Substitutions in an antibody against a mycobacterial monooxygenase-domain protein

The target is an antibiotic biosynthesis monooxygenase domain-containing protein from Mycobacterium: MTVIVLLELKFKPDEVGAGRELMGRTLETTRAFEGNLRTDVWVDEDDEAHWIIYEEWESVEHDEAYRAFRAGEGKVTQLPPLLAAPPVKTRYTTTDV

The starting binder is an antibody Fv: VH: EVQLVESGGGLVQPGRSLRLSCAASGFTSRVIESNWVRQAPGKGLEWVSGIKDRNGWISYADSVQGRFTISRDNGKNSLYLQMNSLRAEDTALYFCAKRVLDSDTNEAFNVWGQGTMVTVSS VL: QSELTQPRSVSGSPGQSVTISCTGSSSNIGAYGFVHWYQQHPGKAPKLLISGNNNRASGVPDRFSGSKSGNTASLTISGLQAEDEADYYCQSFVVSTHQWVFGTGTDVTVL

In silico complex, binder last:
Amino acid sequence: MTVIVLLELKFKPDEVGAGRELMGRTLETTRAFEGNLRTDVWVDEDDEAHWIIYEEWESVEHDEAYRAFRAGEGKVTQLPPLLAAPPVKTRYTTTDV
Amino acid sequence: EVQLVESGGGLVQPGRSLRLSCAASGFTSRVIESNWVRQAPGKGLEWVSGIKDRNGWISYADSVQGRFTISRDNGKNSLYLQMNSLRAEDTALYFCAKRVLDSDTNEAFNVWGQGTMVTVSS
Amino acid sequence: QSELTQPRSVSGSPGQSVTISCTGSSSNIGAYGFVHWYQQHPGKAPKLLISGNNNRASGVPDRFSGSKSGNTASLTISGLQAEDEADYYCQSFVVSTHQWVFGTGTDVTVL
């Protein structure tokens, strides 16, 4: 069953440029990762420092494997200093409404 | 009912080019990744290149990087492999293989064609 | 290493169990990698047997099972049958290079 993940990032206002560069490289690996079906970056129209990373994964297991990679060998140590708040990750499934 | 049919193989001299095609038909499930896999006579499987359907990510094996180009035409349900600067070691049966999202499974390369033979002979 | 190493050949008598190893590294099989297994009979295209380490593809008999521990995956065929004589390949994704890799292949012979 496919799952959707929204990763909310809030950059420090003076670090948005550095954030763009870092995330450009970071998301190449995300898009290449086994089971990633789609990855888009949404930028808040009213706040260029406020982003949502939209991700579609083939399954929960694929999302979890990716998060394990980012918790270990793939850790992006350059990201926390650029953020004004901790990232917020929420996982969704679809429903018939 | 799903079918993948490769074409465009043949005998060519080193340094020349070929373009392989893979025609897809009968698919009712979401194709999430399309790949070329080759097998030299009497040898094992070697992944060559792949393209993800939605996000468009393309990757190549080191042995073909800079010489081969994967592409697709969604209007024709076709996958292509442009092979330039061919070498004797490129001689192989070339398969089209796809990851197709089944309704309830974690899939890998679950749909394969029969392959098209490429022979590079000097 | 980004290679997946398998034994060249394995043999067994009908009804016995055989196990095929697939050894990689932390960059492919490791803690977060998935291993897939394919069967290929002579002159035929490969056929998916096992995906995601241990999930049998549709129509694959229960005698095929997969597992993974550390940097090594295993395919076990319990109750070996004559039609199981074929080549077998593991496969994993290499995160650092963004590439798929197949194992070296194992020829299974039924005695």

The site centers on target residues Glu28 to Thr39 and Glu56 to Glu73. It combines acidic side chains (Glu34, Glu56, Glu58, Glu61) with nonpolar ones (Ala32, Phe33, Leu37, Ala65, Phe69). Numbering runs sequentially along each chain, without an antibody scheme. Every structure and effect here is computed, and none has been confirmed by experiment.

Each variant is built on and compared with the working design, the best so far, which is initially the starting antibody.

What does heavy-chain p.Leu101Gln do in CDR-H3? Predicted binding is about the same, so leucine stays. Glutamine hydrogen-bonds to target Thr2, where leucine rests against it. Threonine has both a hydroxyl and a methyl group, which may let it accept either partner.

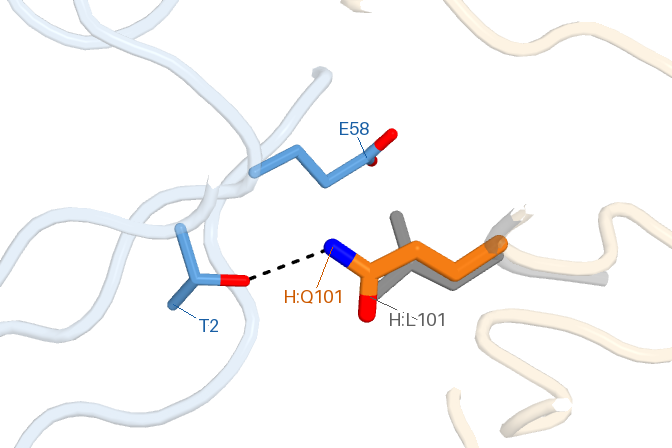
Heavy-chain p.Leu101Gln beside target Thr2 and Glu58, with the old side chain gray, the new one orange and target residues blue. The close-ups each come from a single predicted structure, whose polar contacts are dashed; the description keeps to bonds found in a majority of the models.

How does heavy-chain p.Glu107Ser fare in the same loop? Computed binding goes up, and this becomes the working design. Both residues hydrogen-bond to target Glu58 through their backbone, but serine also does so with its side chain. A small hydroxyl donor probably suits that carboxylate better than another negative charge.

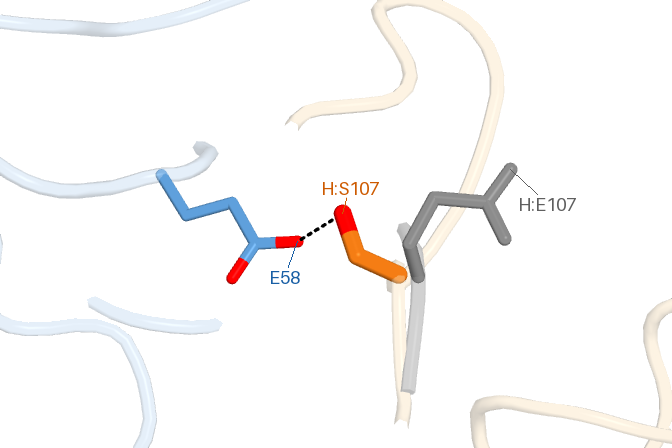
Heavy-chain p.Glu107Ser beside target Glu58.

What happens when heavy-chain p.Trp57Leu, p.Ser103Lys and p.Asn106Lys come together? The variant is predicted to bind more tightly, and all three carry forward. In CDR-H3, Lys106 trades asparagine's hydrogen bond to target His62 for a salt bridge with Glu61, while still touching His62. Position 103 loses a backbone hydrogen bond with target Met1. In CDR-H2, Leu57 keeps contact with target Ala32 but not Glu28. Positive charge near an acidic surface plausibly helps, though this variant cannot apportion the credit.

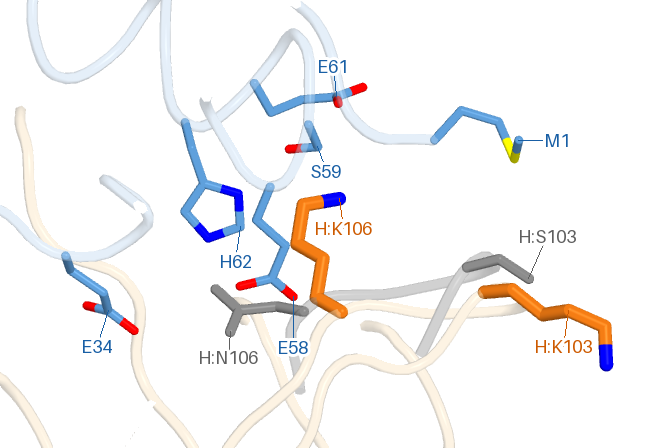
Heavy-chain p.Asn106Lys and p.Ser103Lys with target Met1, Glu58, Glu61 and His62.

What about heavy-chain p.Arg30Leu with light-chain p.Tyr32Glu and p.Phe34Ser? The result is a large predicted loss, and the set is dropped. In CDR-H1, Leu30 gives up arginine's salt bridge to target Glu56 and its hold on Leu37. In CDR-L1, Glu32 no longer reaches target Phe69 or Glu73, and Ser34 replaces the ring's contacts with target Glu34, Glu61, His62 and Ala65 with a backbone hydrogen bond to Glu34. Both the lost charge pair and the lost aromatic surface may matter.

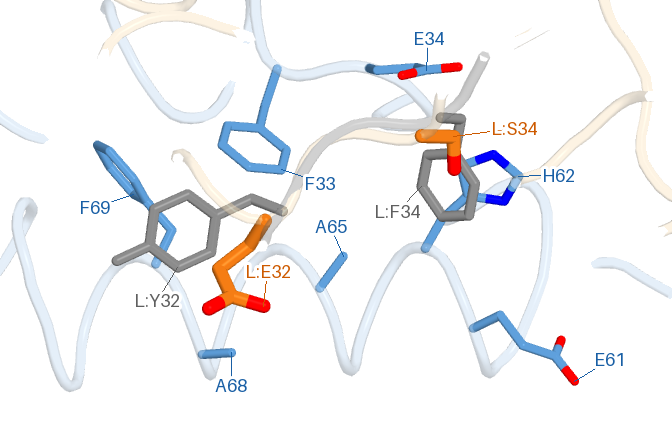
Light-chain p.Tyr32Glu and p.Phe34Ser with target Glu34, His62, Ala65 and Phe69.

What does reversing a charge with heavy-chain p.Lys106Glu do? Predicted binding is weaker, so lysine stays. Contact with target His62 survives, but the salt bridge to Glu61 becomes a close approach of like charges, which probably repel.

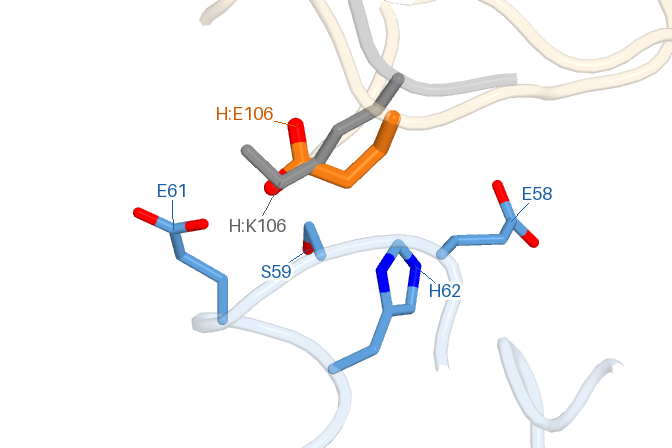
Heavy-chain p.Lys106Glu beside target Glu61 and His62.

How does light-chain p.Val95Phe fare in CDR-L3? It is computed to be unfavorable, and valine remains. The ring keeps valine's contacts with target Phe33 and Phe69 and also reaches Glu73, so the contacts do not explain the loss.

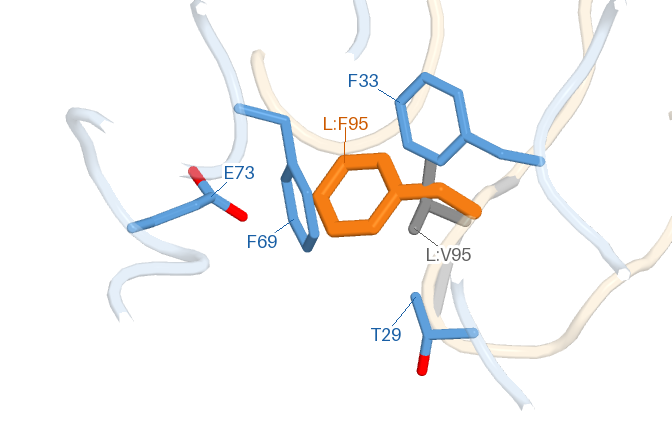
Light-chain p.Val95Phe with target Phe33, Phe69 and Glu73.

What follows from heavy-chain p.Gly56Asp and p.Ser107Glu with light-chain p.Phe34Pro? Computed binding goes down sharply, and none is kept. The antibody cannot be placed reliably, so its new contacts are unknown. Heavy-chain Gly56 has no stable target contact to lose, but the set removes the serine hydroxyl that meets target Glu58 and the ring lying over His62 and Ala65. It also brings more negative charge to an acidic site.

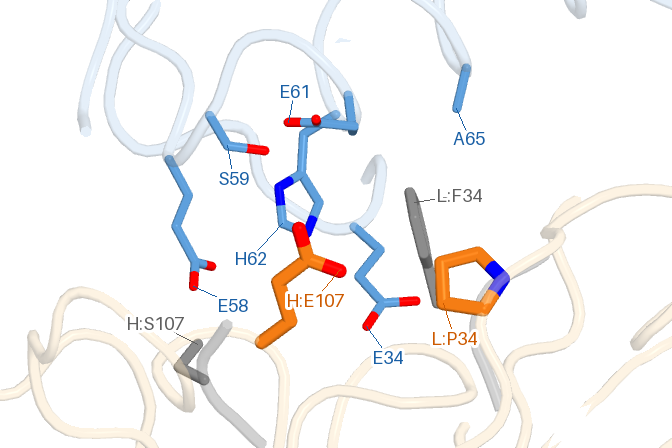
Light-chain p.Phe34Pro and heavy-chain p.Ser107Glu, overlaid on the working design's pose, with target Glu34, Glu58, His62 and Ala65.

What if heavy-chain p.Leu57Trp restores the starting residue? This is a predicted gain and gives the new working design. Both side chains touch target Ala32, but with tryptophan, heavy-chain Lys52 and Asn55 gain hydrogen bonds to the target backbone at Arg31, Ala32 and Asn36. The larger ring may help seat CDR-H2. This also suggests that the earlier triple variant owes its gain to one or both lysines.

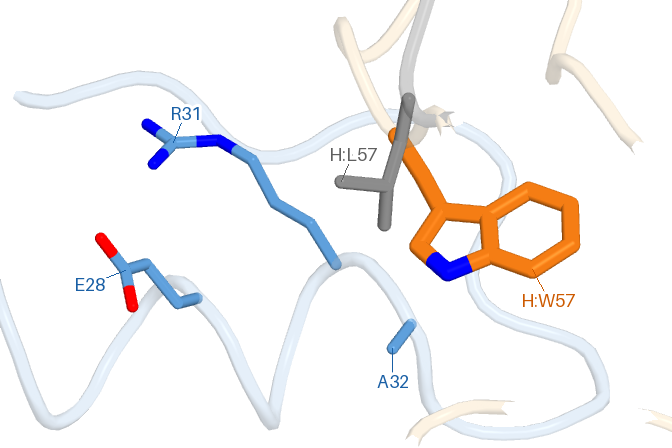
Heavy-chain p.Leu57Trp with target Glu28, Arg31 and Ala32.

What does heavy-chain p.Arg54Trp do nearby? The variant is predicted to bind more weakly and is set aside. Arginine only grazes target Leu37 and Arg38, whereas tryptophan lies against Arg31, Arg38 and Thr39. However, heavy-chain Lys52 loses its hydrogen bonds to the backbone of target Ala32, Phe33 and Asn36, which may outweigh the added contact.

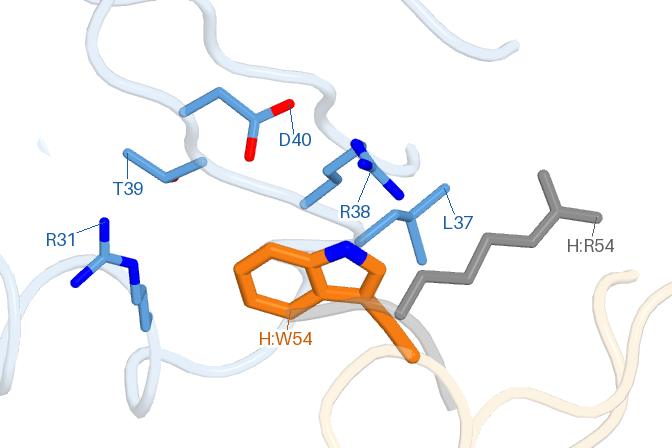
Heavy-chain p.Arg54Trp with target Arg31, Leu37, Arg38 and Thr39.

And heavy-chain p.Asn55His? Computed binding is essentially unchanged, and asparagine stays. It hydrogen-bonds to target Arg31 and Asn36 and touches Arg38, while histidine merely brushes Arg31. The contacts do not explain why giving these up costs so little.

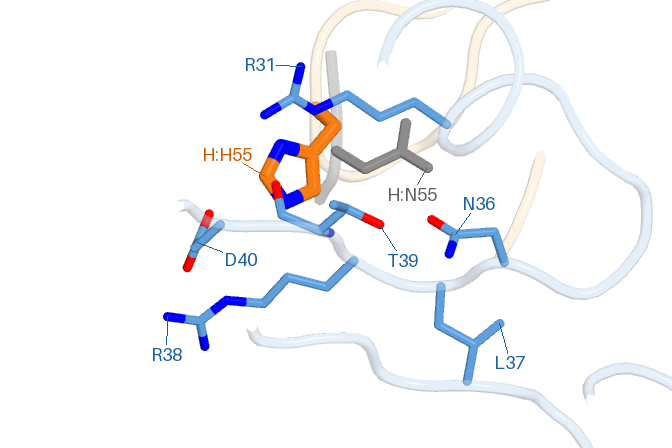
Heavy-chain p.Asn55His with target Arg31, Asn36 and Arg38.

How do heavy-chain p.Lys52Pro, p.Trp57Arg and p.Arg99Lys fare together? Predicted binding is far weaker, so the working design stands. Proline has no donor to replace lysine's hydrogen bonds to the backbone of target Arg31, Ala32, Phe33 and Asn36, and Arg57 loses tryptophan's contact with target Ala32. In CDR-H3, Lys99 keeps the salt bridge to target Glu58 but not the one to Glu34, perhaps because its tip is narrower than arginine's. Any of these losses could contribute.

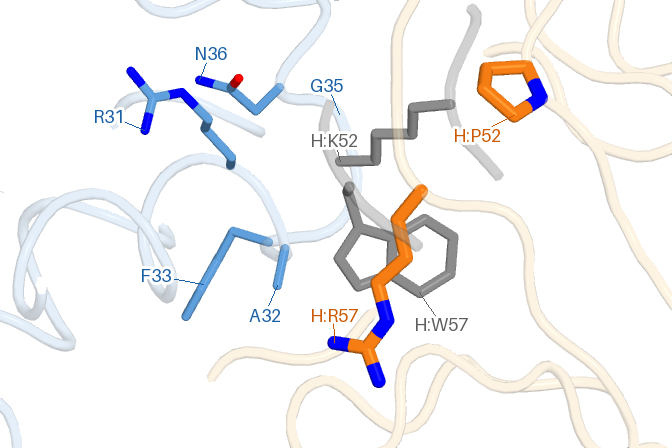
Heavy-chain p.Lys52Pro and p.Trp57Arg with target Arg31, Ala32, Phe33 and Asn36.

What comes of heavy-chain p.Arg54Glu with light-chain p.Tyr32Trp and p.Phe34Thr? The combination is computed to be strongly unfavorable and is dropped. Heavy-chain position 54 remains at the fringe of target Leu37 and Arg38. Light-chain Trp32 keeps target Phe69 and exchanges Ala68 for Phe33 and Ala65. Light-chain Thr34 hydrogen-bonds to target Glu34 but loses the ring's contacts with Glu61, His62 and Ala65, a possible source of the decline.

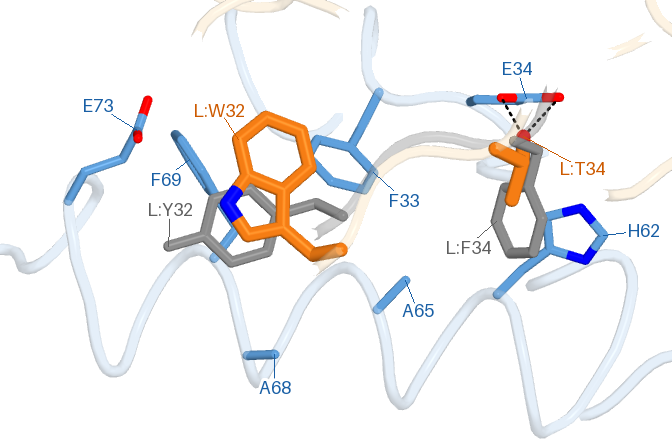
Light-chain p.Tyr32Trp and p.Phe34Thr with target Phe33, Glu34, His62, Ala65 and Phe69.

What if heavy-chain p.Gly56Asp and p.Ser107Glu are joined by light-chain p.His98Phe? There is a large predicted loss, and nothing carries forward. The modelled complex is too uncertain to read new contacts from. In the working design, light-chain His98 touches target Glu28, Thr29 and Ala32 and hydrogen-bonds to Thr29, a bond phenylalanine's ring cannot make. Both variants with this acidic heavy-chain pair fare badly, which makes the pair a suspect, although it is never tested alone.

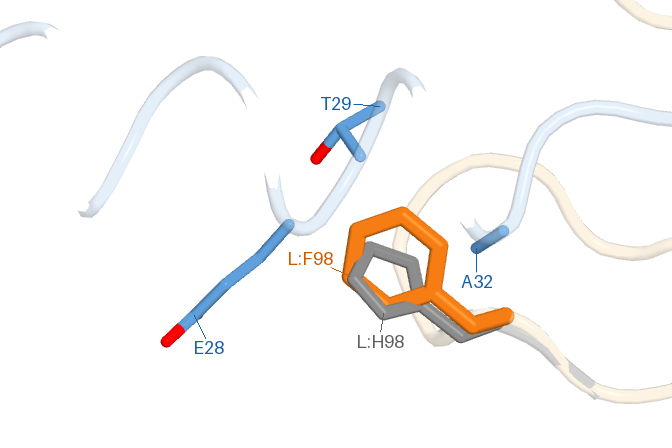
Light-chain p.His98Phe, overlaid on the working design's pose, with target Glu28, Thr29 and Ala32.

What does light-chain p.Tyr32Trp do by itself? Predicted binding holds about level, and tyrosine stays. Both rings rest on target Ala68 and Phe69, and tryptophan adds Phe33 and Ala65 without evident benefit. The earlier loss involving this substitution therefore more likely comes from its companions, light-chain p.Phe34Thr or heavy-chain p.Arg54Glu.

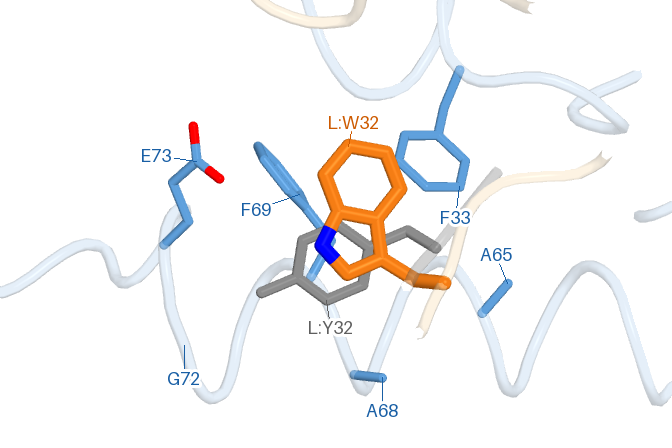
Light-chain p.Tyr32Trp with target Phe33, Ala65, Ala68 and Phe69.

How do heavy-chain p.Asn55Gly and p.Lys106His combine with light-chain p.Phe93Tyr? Computed binding goes down steeply, and the variant is set aside. Heavy-chain Gly55 loses asparagine's contacts with target Arg31, Asn36 and Arg38, and heavy-chain His106 touches target His62 but not Glu61. Light-chain Tyr93 swaps a nonpolar contact with target Ala32 for a hydrogen bond to its backbone and contact with Glu34. Heavy-chain Arg30 also loses its salt bridge to target Glu56, and no single cause can be isolated.

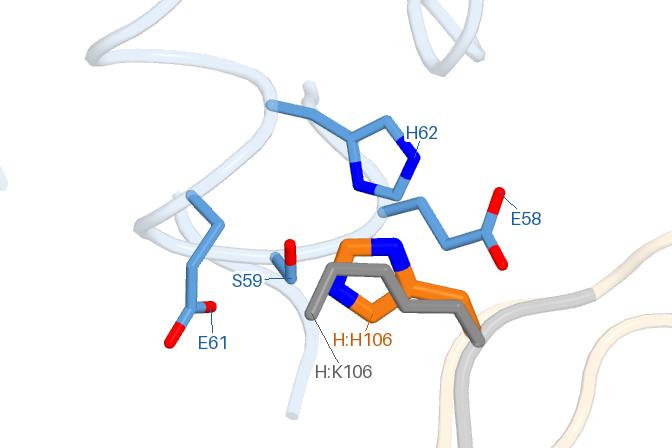
Heavy-chain p.Lys106His beside target Glu61 and His62.

The best design overall carries heavy-chain p.Ser103Lys, p.Asn106Lys and p.Glu107Ser. It is predicted to bind far more tightly than the start, with a confidently modelled interface.

Its sequence is: VH: EVQLVESGGGLVQPGRSLRLSCAASGFTSRVIESNWVRQAPGKGLEWVSGIKDRNGWISYADSVQGRFTISRDNGKNSLYLQMNSLRAEDTALYFCAKRVLDKDTKSAFNVWGQGTMVTVSS VL: QSELTQPRSVSGSPGQSVTISCTGSSSNIGAYGFVHWYQQHPGKAPKLLISGNNNRASGVPDRFSGSKSGNTASLTISGLQAEDEADYYCQSFVVSTHQWVFGTGTDVTVL

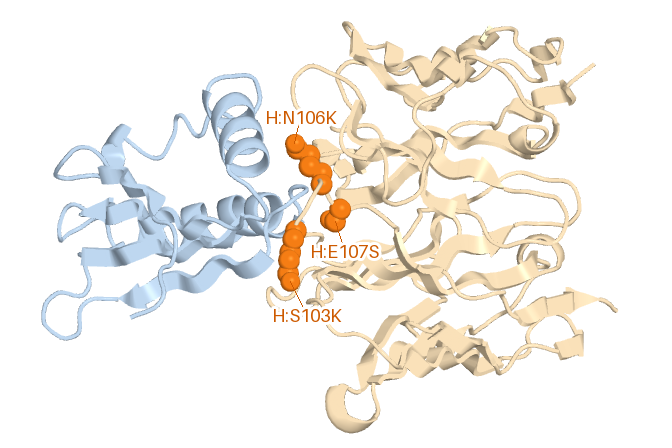
The whole final complex, with the target pale blue, the binder pale orange and side chains that differ from the start as orange spheres.

The predictions favor a binder that meets this target's glutamates with positive charges and hydrogen-bond donors. On the heavy chain, that means Ser107 at target Glu58, Lys106 near Glu61, Arg30 at Glu56, and Arg99 between Glu34 and Glu58. They also favor heavy-chain Trp57 over target Ala32, with heavy-chain Lys52 bonding to the adjacent target backbone. On the light chain, they favor Phe34 against target His62 and Ala65, tyrosine or tryptophan at position 32 and a compact Val95 by target Phe69, and a polar His98 at target Thr29. Support for heavy-chain Arg30, Lys52 and Arg99 and light-chain Phe34 and His98 is less direct, resting on contacts and combined substitutions.

The predictions argue against glutamate at heavy-chain 106 or 107, tryptophan at heavy-chain 54 and phenylalanine at light-chain 95. Those two bulky rings touch more of the target, yet both weaken predicted binding.